Client: Which surface of the target does this binder cover?

Consultant: The target is a redox-active protein from Marinilabilia, and the 85-residue minibinder lies across several of its helices, including the C-terminal one, and the loops beside them. All the structures and binding effects discussed here are computed predictions, not measurements.

Client: The target sequence is: MVPNVPVKKEFENASGYYHHPDYRYNCAQAMVCHFGGSEADISEMKPMGSGRAPKGYCGALHGALVLLDKHPLSQNACIKAFSEETGSPFCRQIRKQGTISCRRCIEIADKTLSSFLQQNL

The starting binder is: NNSVSFSFLSPSDRKLVAGLIIAASKKGGRKEFERGLKEVRERMKNGKRGLYAAARILSYVPVESESQKEKMNSLKKEAKERLNQ

A model of the two together, with the target as the first chain:
């Protein structure tokens, strides 16, 4: 039952939801929201920001991987493609390099996931 | 339950995936499959989020029938075009 879920604003990519004043989403939540996740799915991603995602992954990458559940080959390809563009799948390493913002990581994760989903279309 | 959880799909979307898989594998399931695809098309009316939800639903449905493949491919092509503008 979803009686009071307002229509989500639409953005060109997932980064539009990141720290948006109406949503206050972290990077993992922004990814799950943009790609059609439910309110429960978005809420489940709340603790996954700021390097707290499993394996220490970037939260945006983690969001993409959960959206690719049951698609292990695509998950592996997504990790590789994201890492090639950002330098690392790990939040700590990306922050240490200091050349790519959290918002840019979301844009890269979005592009990578969108590409894989559209390949299957 | 754990191998078919379809993480990060709503309960309604999980039910739709399951129904499409069953209809696709069942003799005489053509009308049920077509009804399922109409529900996917309804998701596609919900903006970009709905188009992505539809794409994720379709990614879980294997089909062997050429007629079902044609219907699936038509819907996939529509979703892809709309996601690109």
């Amino acid at each position: 039952m979803v009686p009071n879920v307002p229509v989500k604003k639409e953005f060109e990519n997932a980064s539009g939801y990141y720290h948006h004043p109406d949503y206050r989403y972290n990077c993992a939540q922004a990814m799950v929201c943009h790609f059609g996740g439910s309110e429960a799915d978005i809420s489940e991603m709340k603790p996954m920001g700021s390097g707290r995602a499993p394996k220490g992954y970037c939260g945006a990458l983690h969001g993409a991987l959960v959206l690719l559940d049951k698609h292990p080959l695509s998950q592996n390809a997504c990790i590789k493609a994201f890492s090639e563009e950002t330098g690392s799948p790990f939040c700590r390493q990306i922050r240490k390099q200091g050349t790519i913002s959290c918002r840019r990581c979301i844009e890269i994760a979005d592009k990578t996931l969108s590409s894989f989903l559209q390949q299957n279309l | 339950n754990n191998s078919v959880s379809f993480s990060f799909l709503s309960p309604s979307d999980r039910k739709l995936v399951a129904g499409l898989i069953i209809a696709a594998s069942k003799k005489g399931g053509r009308k049920e499959f077509e009804r399922g695809l109409k529900e996917v098309r309804e998701r596609m009316k919900n903006g970009k989020r709905g188009l992505y939800a539809a794409a994720r639903i379709l990614s879980y449905v294997p089909v062997e029938s050429e007629s079902q493949k044609e219907k699936m491919n038509s819907l996939k092509k529509e979703a892809k075009e709309r996601l690109n503008q």

What does S7A/R35K do to that binder?

Consultant: Binder S7, in a loop, rests against target D69 and hydrogen bonds to it through both backbone and side chain. R35, in binder helix 2, has no lasting target contact. Predicted affinity rises, so this mutant becomes the reference, the design we build on and compare against. A7 keeps the packing and backbone bond, while K35 stays off the target. The contacts don't explain the gain, and neither substitution can claim it alone.

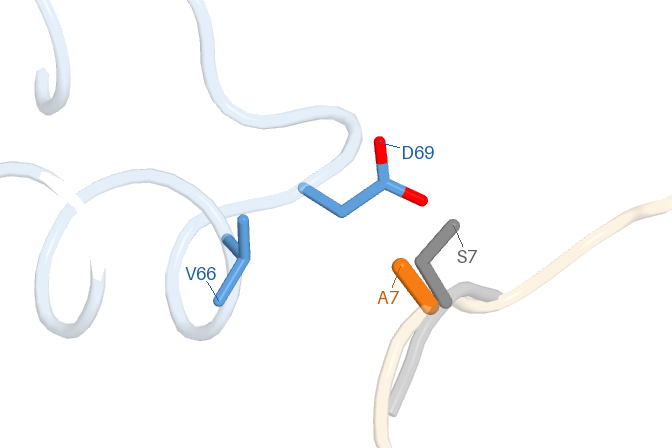
S7A is shown beside target V66 and D69, with the old side chain gray, the new one orange and target residues blue. These views use one predicted model apiece and draw its polar contacts as dashes; a bond that most other predictions lack is treated as absent in the text.

Client: What about A79L?

Consultant: A79, in binder helix 4, only grazes the target's last residue, L121. The mutant is expected to be a stronger binder, and A79L is carried forward. Leucine packs against L121, probably filling a small hydrophobic gap that alanine leaves open.

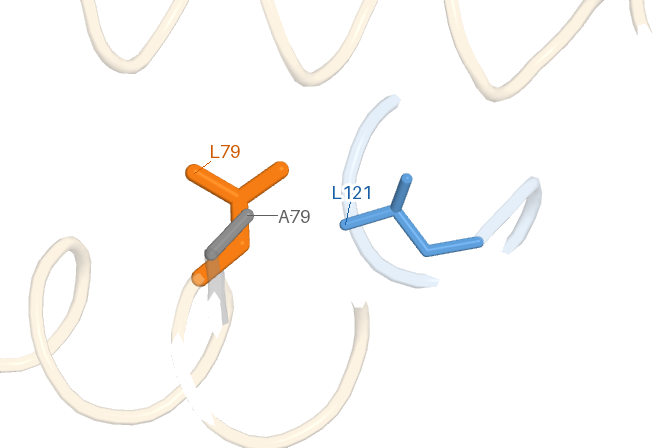
A79L is shown with target L121.

Client: And F8Y?

Consultant: Binder loop residue F8 nestles among target V32, D41, E44, M45 and V66. Predicted affinity falls, so F8 stays. Tyrosine keeps these partners except V32. Its hydroxyl may be awkward to bury in a partly hydrophobic pocket.

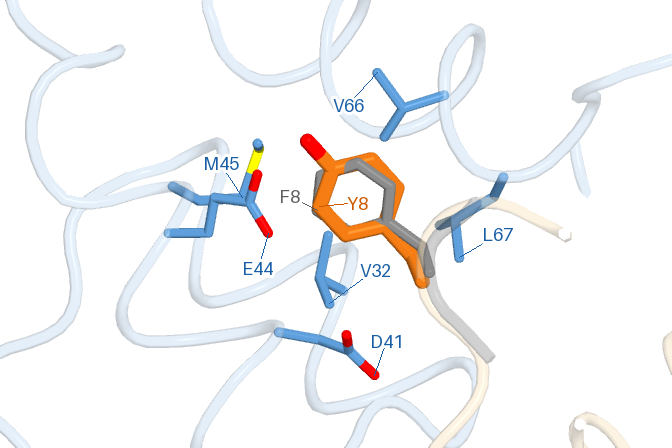
F8Y appears among target V32, D41, E44, M45 and V66.

Client: How does K76M fare?

Consultant: K76, in binder helix 4, lies against target L121. This mutant is expected to be a weaker binder and is set aside. Methionine still touches L121, so the contacts offer no explanation, though the lost charge may matter.

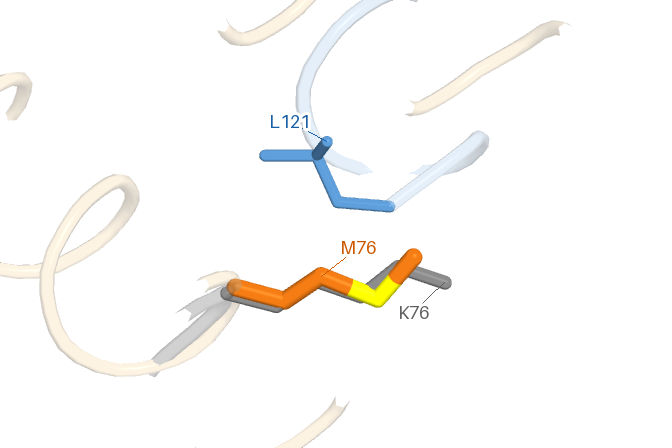
K76M is shown beside target L121.

Client: What happens with Y52I/K76A?

Consultant: Y52, in binder helix 3, contacts target H34, F35 and S114 and hydrogen bonds to S114, while K76 leans on target L121. Predicted affinity falls sharply, and neither substitution is kept. The mutant cannot be placed reliably on the target. Losing the ring and its hydroxyl is a plausible cause, but K76A may contribute.

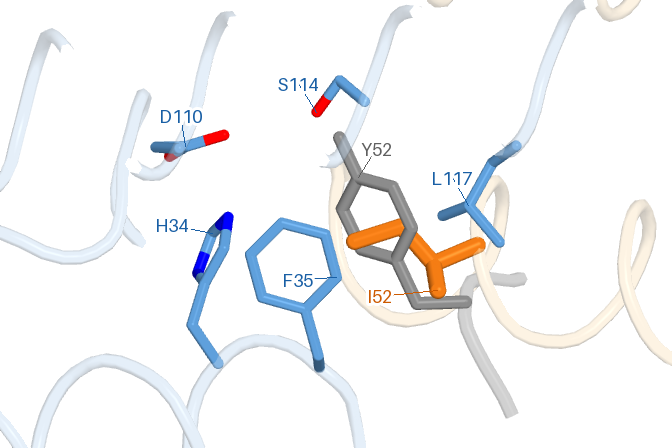
Y52I is shown with target H34, F35, S114 and L117.

Client: And R49Y?

Consultant: R49, in binder helix 3, touches target K8, C33, H34 and G36 and hydrogen bonds to the backbone of C33 and G37. A far weaker binder is expected, so R49 remains. No trustworthy binding arrangement emerges. Tyrosine probably cannot mimic the way arginine donates hydrogen bonds to several backbone carbonyls at once.

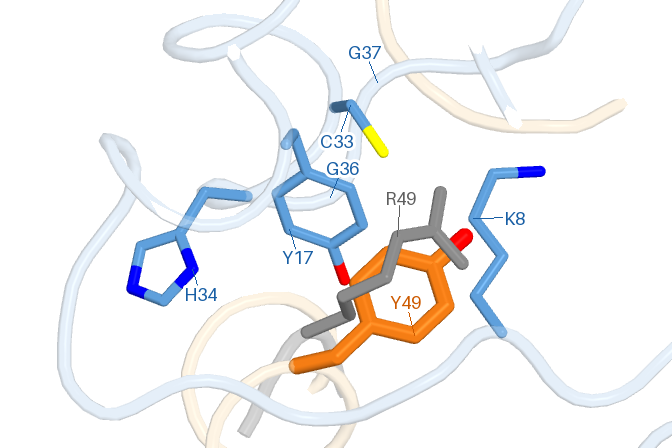
R49Y appears with target K8, C33, H34, G36 and G37.

Client: What does K76R do?

Consultant: The reference still has K76 against target L121. Predicted affinity falls, and lysine stays. Arginine also reaches L121, while elsewhere binder K48 loses target H34 and binder R49 trades target K8 for V7. The cause is unclear, but positive charge alone seems insufficient here.

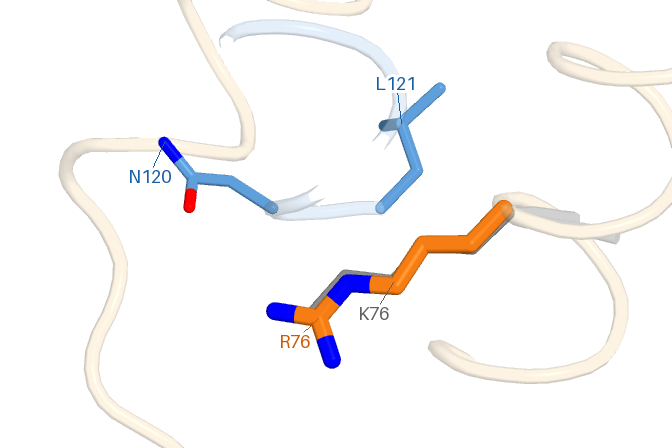
K76R is shown near target N120 and L121.

Client: How about A53L?

Consultant: A53, in binder helix 3, just brushes target F35 and G36. Predicted affinity rises, and A53L joins the reference. Leucine hardly touches those residues either, although binder K76 gains a hydrogen bond to the target's N120 backbone. The local contacts don't explain the gain, which may be indirect.

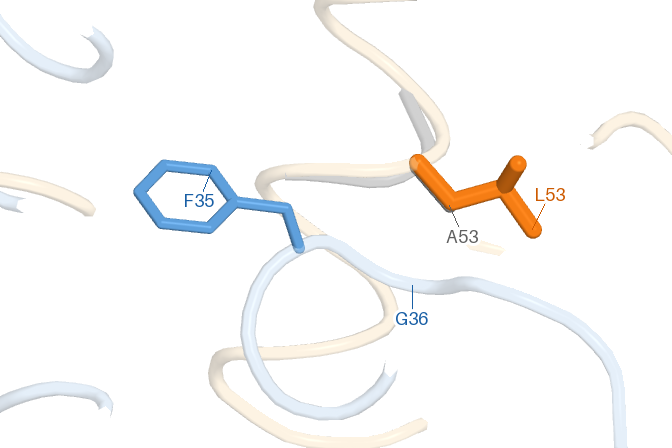
A53L is shown beside target F35 and G36.

Client: And L79Y?

Consultant: Binder L79 sits against target L121. The mutant is expected to be a weaker binder, so the reference stands. Tyrosine keeps that contact and binder L58 also reaches L121, but binder Y52 loses its hydrogen bond to target S114, and binder K76 moves its bond from the N120 backbone to that of L121. The bulkier ring may unsettle the surrounding fit.

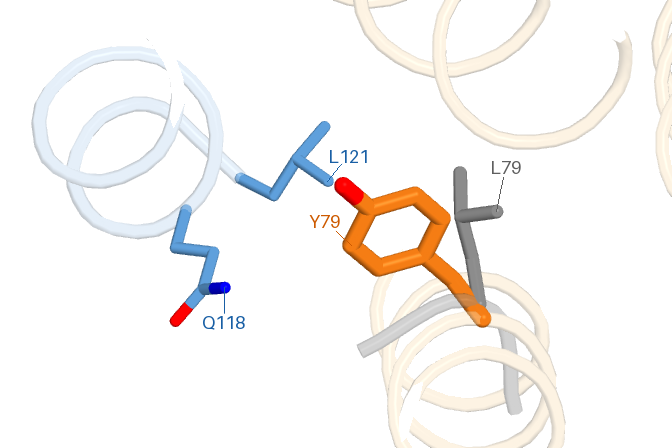
L79Y appears with target Q118 and L121.

Client: What about L79F?

Consultant: It replaces the same leucine against target L121. Predicted affinity falls, and L79 is retained. Phenylalanine touches both Q118 and L121, while binder K80 shifts from L121 to Q118 and binder K76 loses its bond to target N120. Both aromatic substitutions suggest that a ring fits less well than leucine, even when it adds contacts.

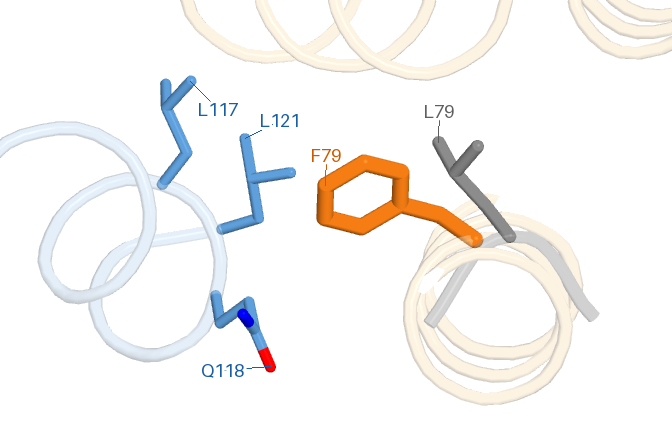
L79F is shown with target L117, Q118 and L121.

Client: How does R56M turn out?

Consultant: R56, in binder helix 3, lies against target F35, L67 and L117 and hydrogen bonds to the F35 backbone. A much weaker binder is expected, so R56 stays. The mutant's position on the target is uncertain. Methionine offers a long hydrophobic chain but cannot donate that hydrogen bond, which probably matters.

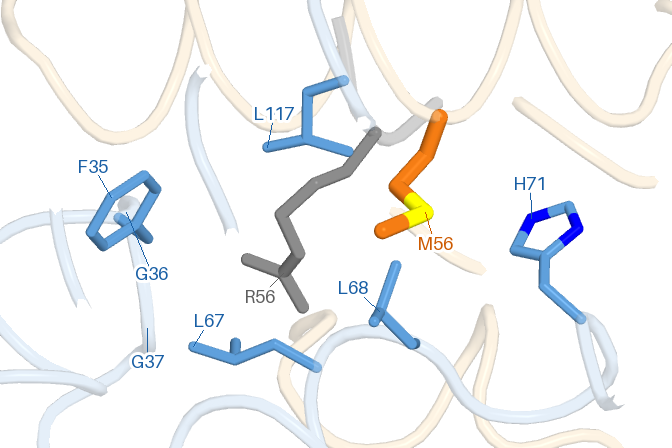
R56M, laid onto the reference pose, is shown with target F35, L67 and L117.

Client: And R56N/N84G?

Consultant: R56 has those same contacts, and N84, in binder helix 4, hydrogen bonds to target Q118. Predicted affinity falls, and the pair is dropped. N56 makes no lasting contact, G84 only skims Q118, and the binder shifts, so that its A7 leaves target D69 and its K48 forms a salt bridge with target E12. Asparagine is probably too short to replace arginine, though the two effects cannot be separated.

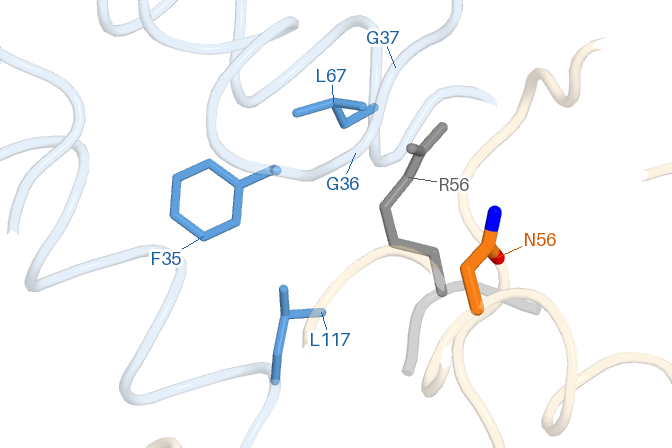
R56N appears with target F35, L67 and L117.

Client: What if A7S restores the original serine?

Consultant: Binder A7 holds target D69 through packing and a backbone hydrogen bond. Predicted affinity is about unchanged, and the reference keeps A7. Serine regains its side-chain bond to D69, perhaps worth little because water competes for it. This hints that R35K contributes to the earlier gain, though no mutant tests it alone.

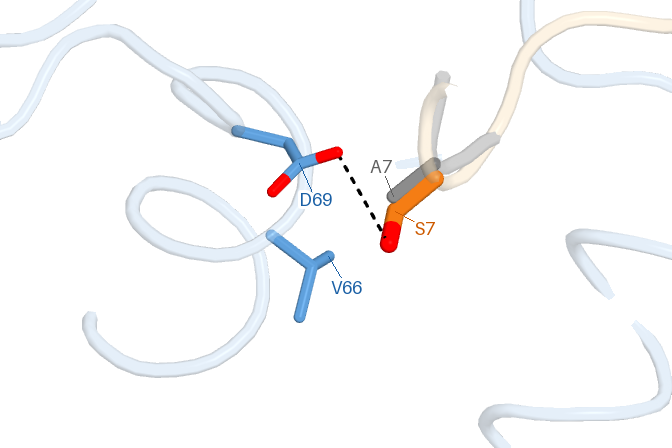
A7S is shown beside target V66 and D69.

Client: What does L83E/N84D do?

Consultant: Both residues in binder helix 4 meet target Q118, L83 by packing and N84 by a hydrogen bond. Predicted affinity falls steeply, so neither change is adopted. There is no dependable model of the complex. Adjacent negative charges may be poor replacements for those neutral contacts, but either substitution could be responsible.

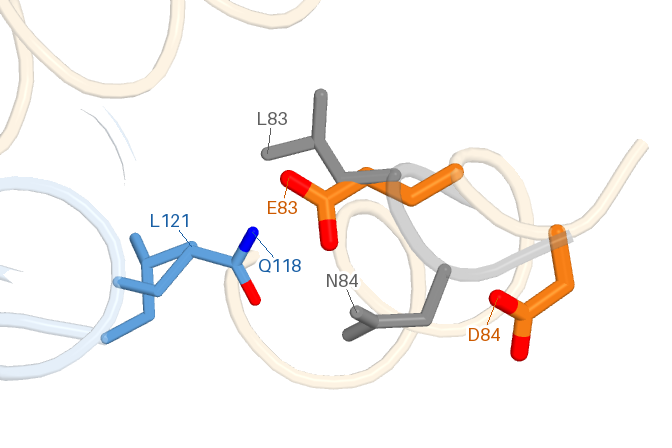
L83E/N84D, laid onto the reference pose, is shown with target Q118 and L121.

Client: And L9Y/K76M?

Consultant: Binder loop residue L9 scarcely reaches target D41, while K76 touches target L121 and bonds to the N120 backbone. Predicted affinity holds roughly level, leaving the reference in place. Y9 lies against target A40, D41 and E44, with a backbone hydrogen bond to D41. However, M76 loses the N120 bond, binder A7 leaves target D69, and binder D13 nears the like-charged D41. Gains and losses may cancel.

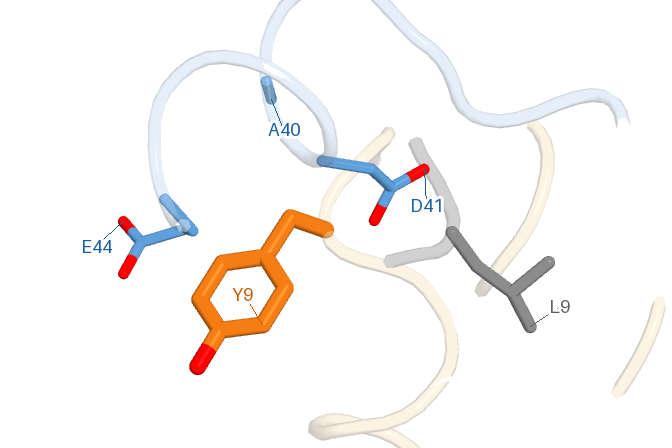
L9Y is shown with target A40, D41 and E44, with the old binder laid onto the new pose.

Client: How about L53F?

Consultant: Binder L53 makes only glancing contact with target F35 and G36. This mutant is expected to be a far weaker binder, and leucine stays. Phenylalanine touches them no more closely, while binder F8 loses target V32 and binder K76 loses its bond to target N120. The rigid ring may disturb the binder's own packing, but the contacts don't account for so large a drop.

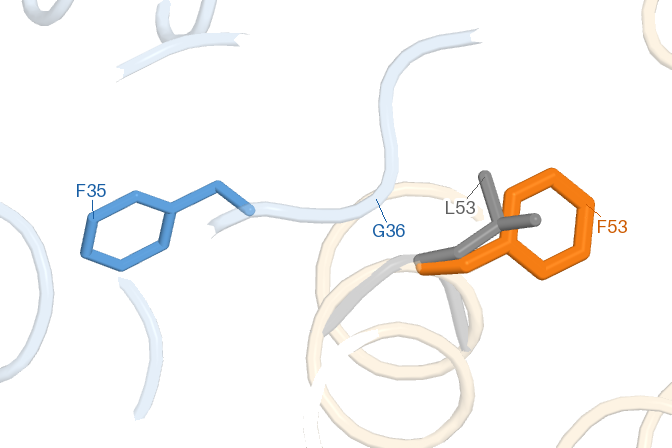
L53F appears beside target F35 and G36.

Client: And Y52W?

Consultant: Binder Y52 touches target H34, F35 and S114, with a hydrogen bond to S114. Predicted affinity stays much the same, so Y52 is kept. Tryptophan gives up H34 and the hydrogen bond but adds target L117 and Q118, while binder L83 loses Q118. Broader aromatic packing may make up for the losses.

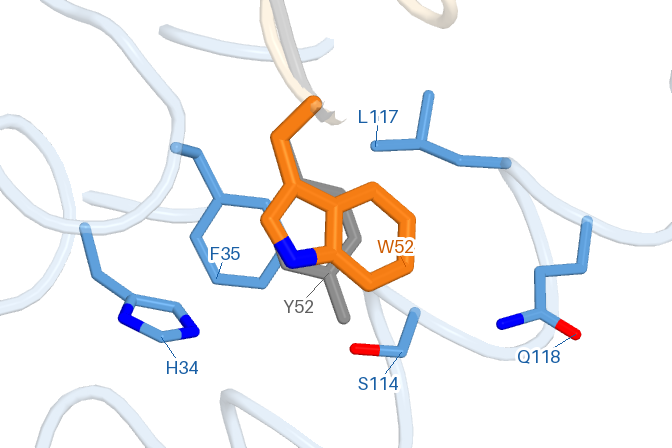
Y52W is shown with target H34, F35, S114, L117 and Q118.

Client: Which design comes out best overall?

Consultant: The one carrying S7A/R35K/A53L/A79L. It is expected to be a far stronger binder than the starting design, and its interface is predicted with confidence. Its sequence is: NNSVSFAFLSPSDRKLVAGLIIAASKKGGRKEFEKGLKEVRERMKNGKRGLYLAARILSYVPVESESQKEKMNSLKKELKERLNQ

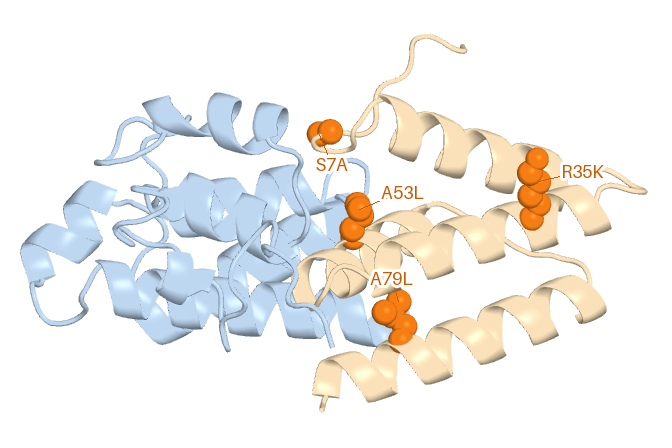
The whole final complex is shown with the target pale blue, the binder pale orange and side chains that differ from the start as orange spheres.

Client: So what does this target want from a binder?

Consultant: The predictions favor an interface built on binder helix 3, with arginines at 49 and 56 bonding to the target backbone at C33, F35 and G37, and a large aromatic, tyrosine or tryptophan, at 52. On the flanks, they favor phenylalanine at binder position 8 for the pocket around target V32, M45 and V66, and leucine at 79 with lysine at 76 against target L121. Leucine is preferred at binder position 53 despite little direct contact, and position 7 accepts alanine or serine.

They argue against rings at binder positions 53 and 79, a hydroxyl on the ring at 8, replacing either interface arginine, and an acidic pair at 83 and 84, where leucine and asparagine meet target Q118.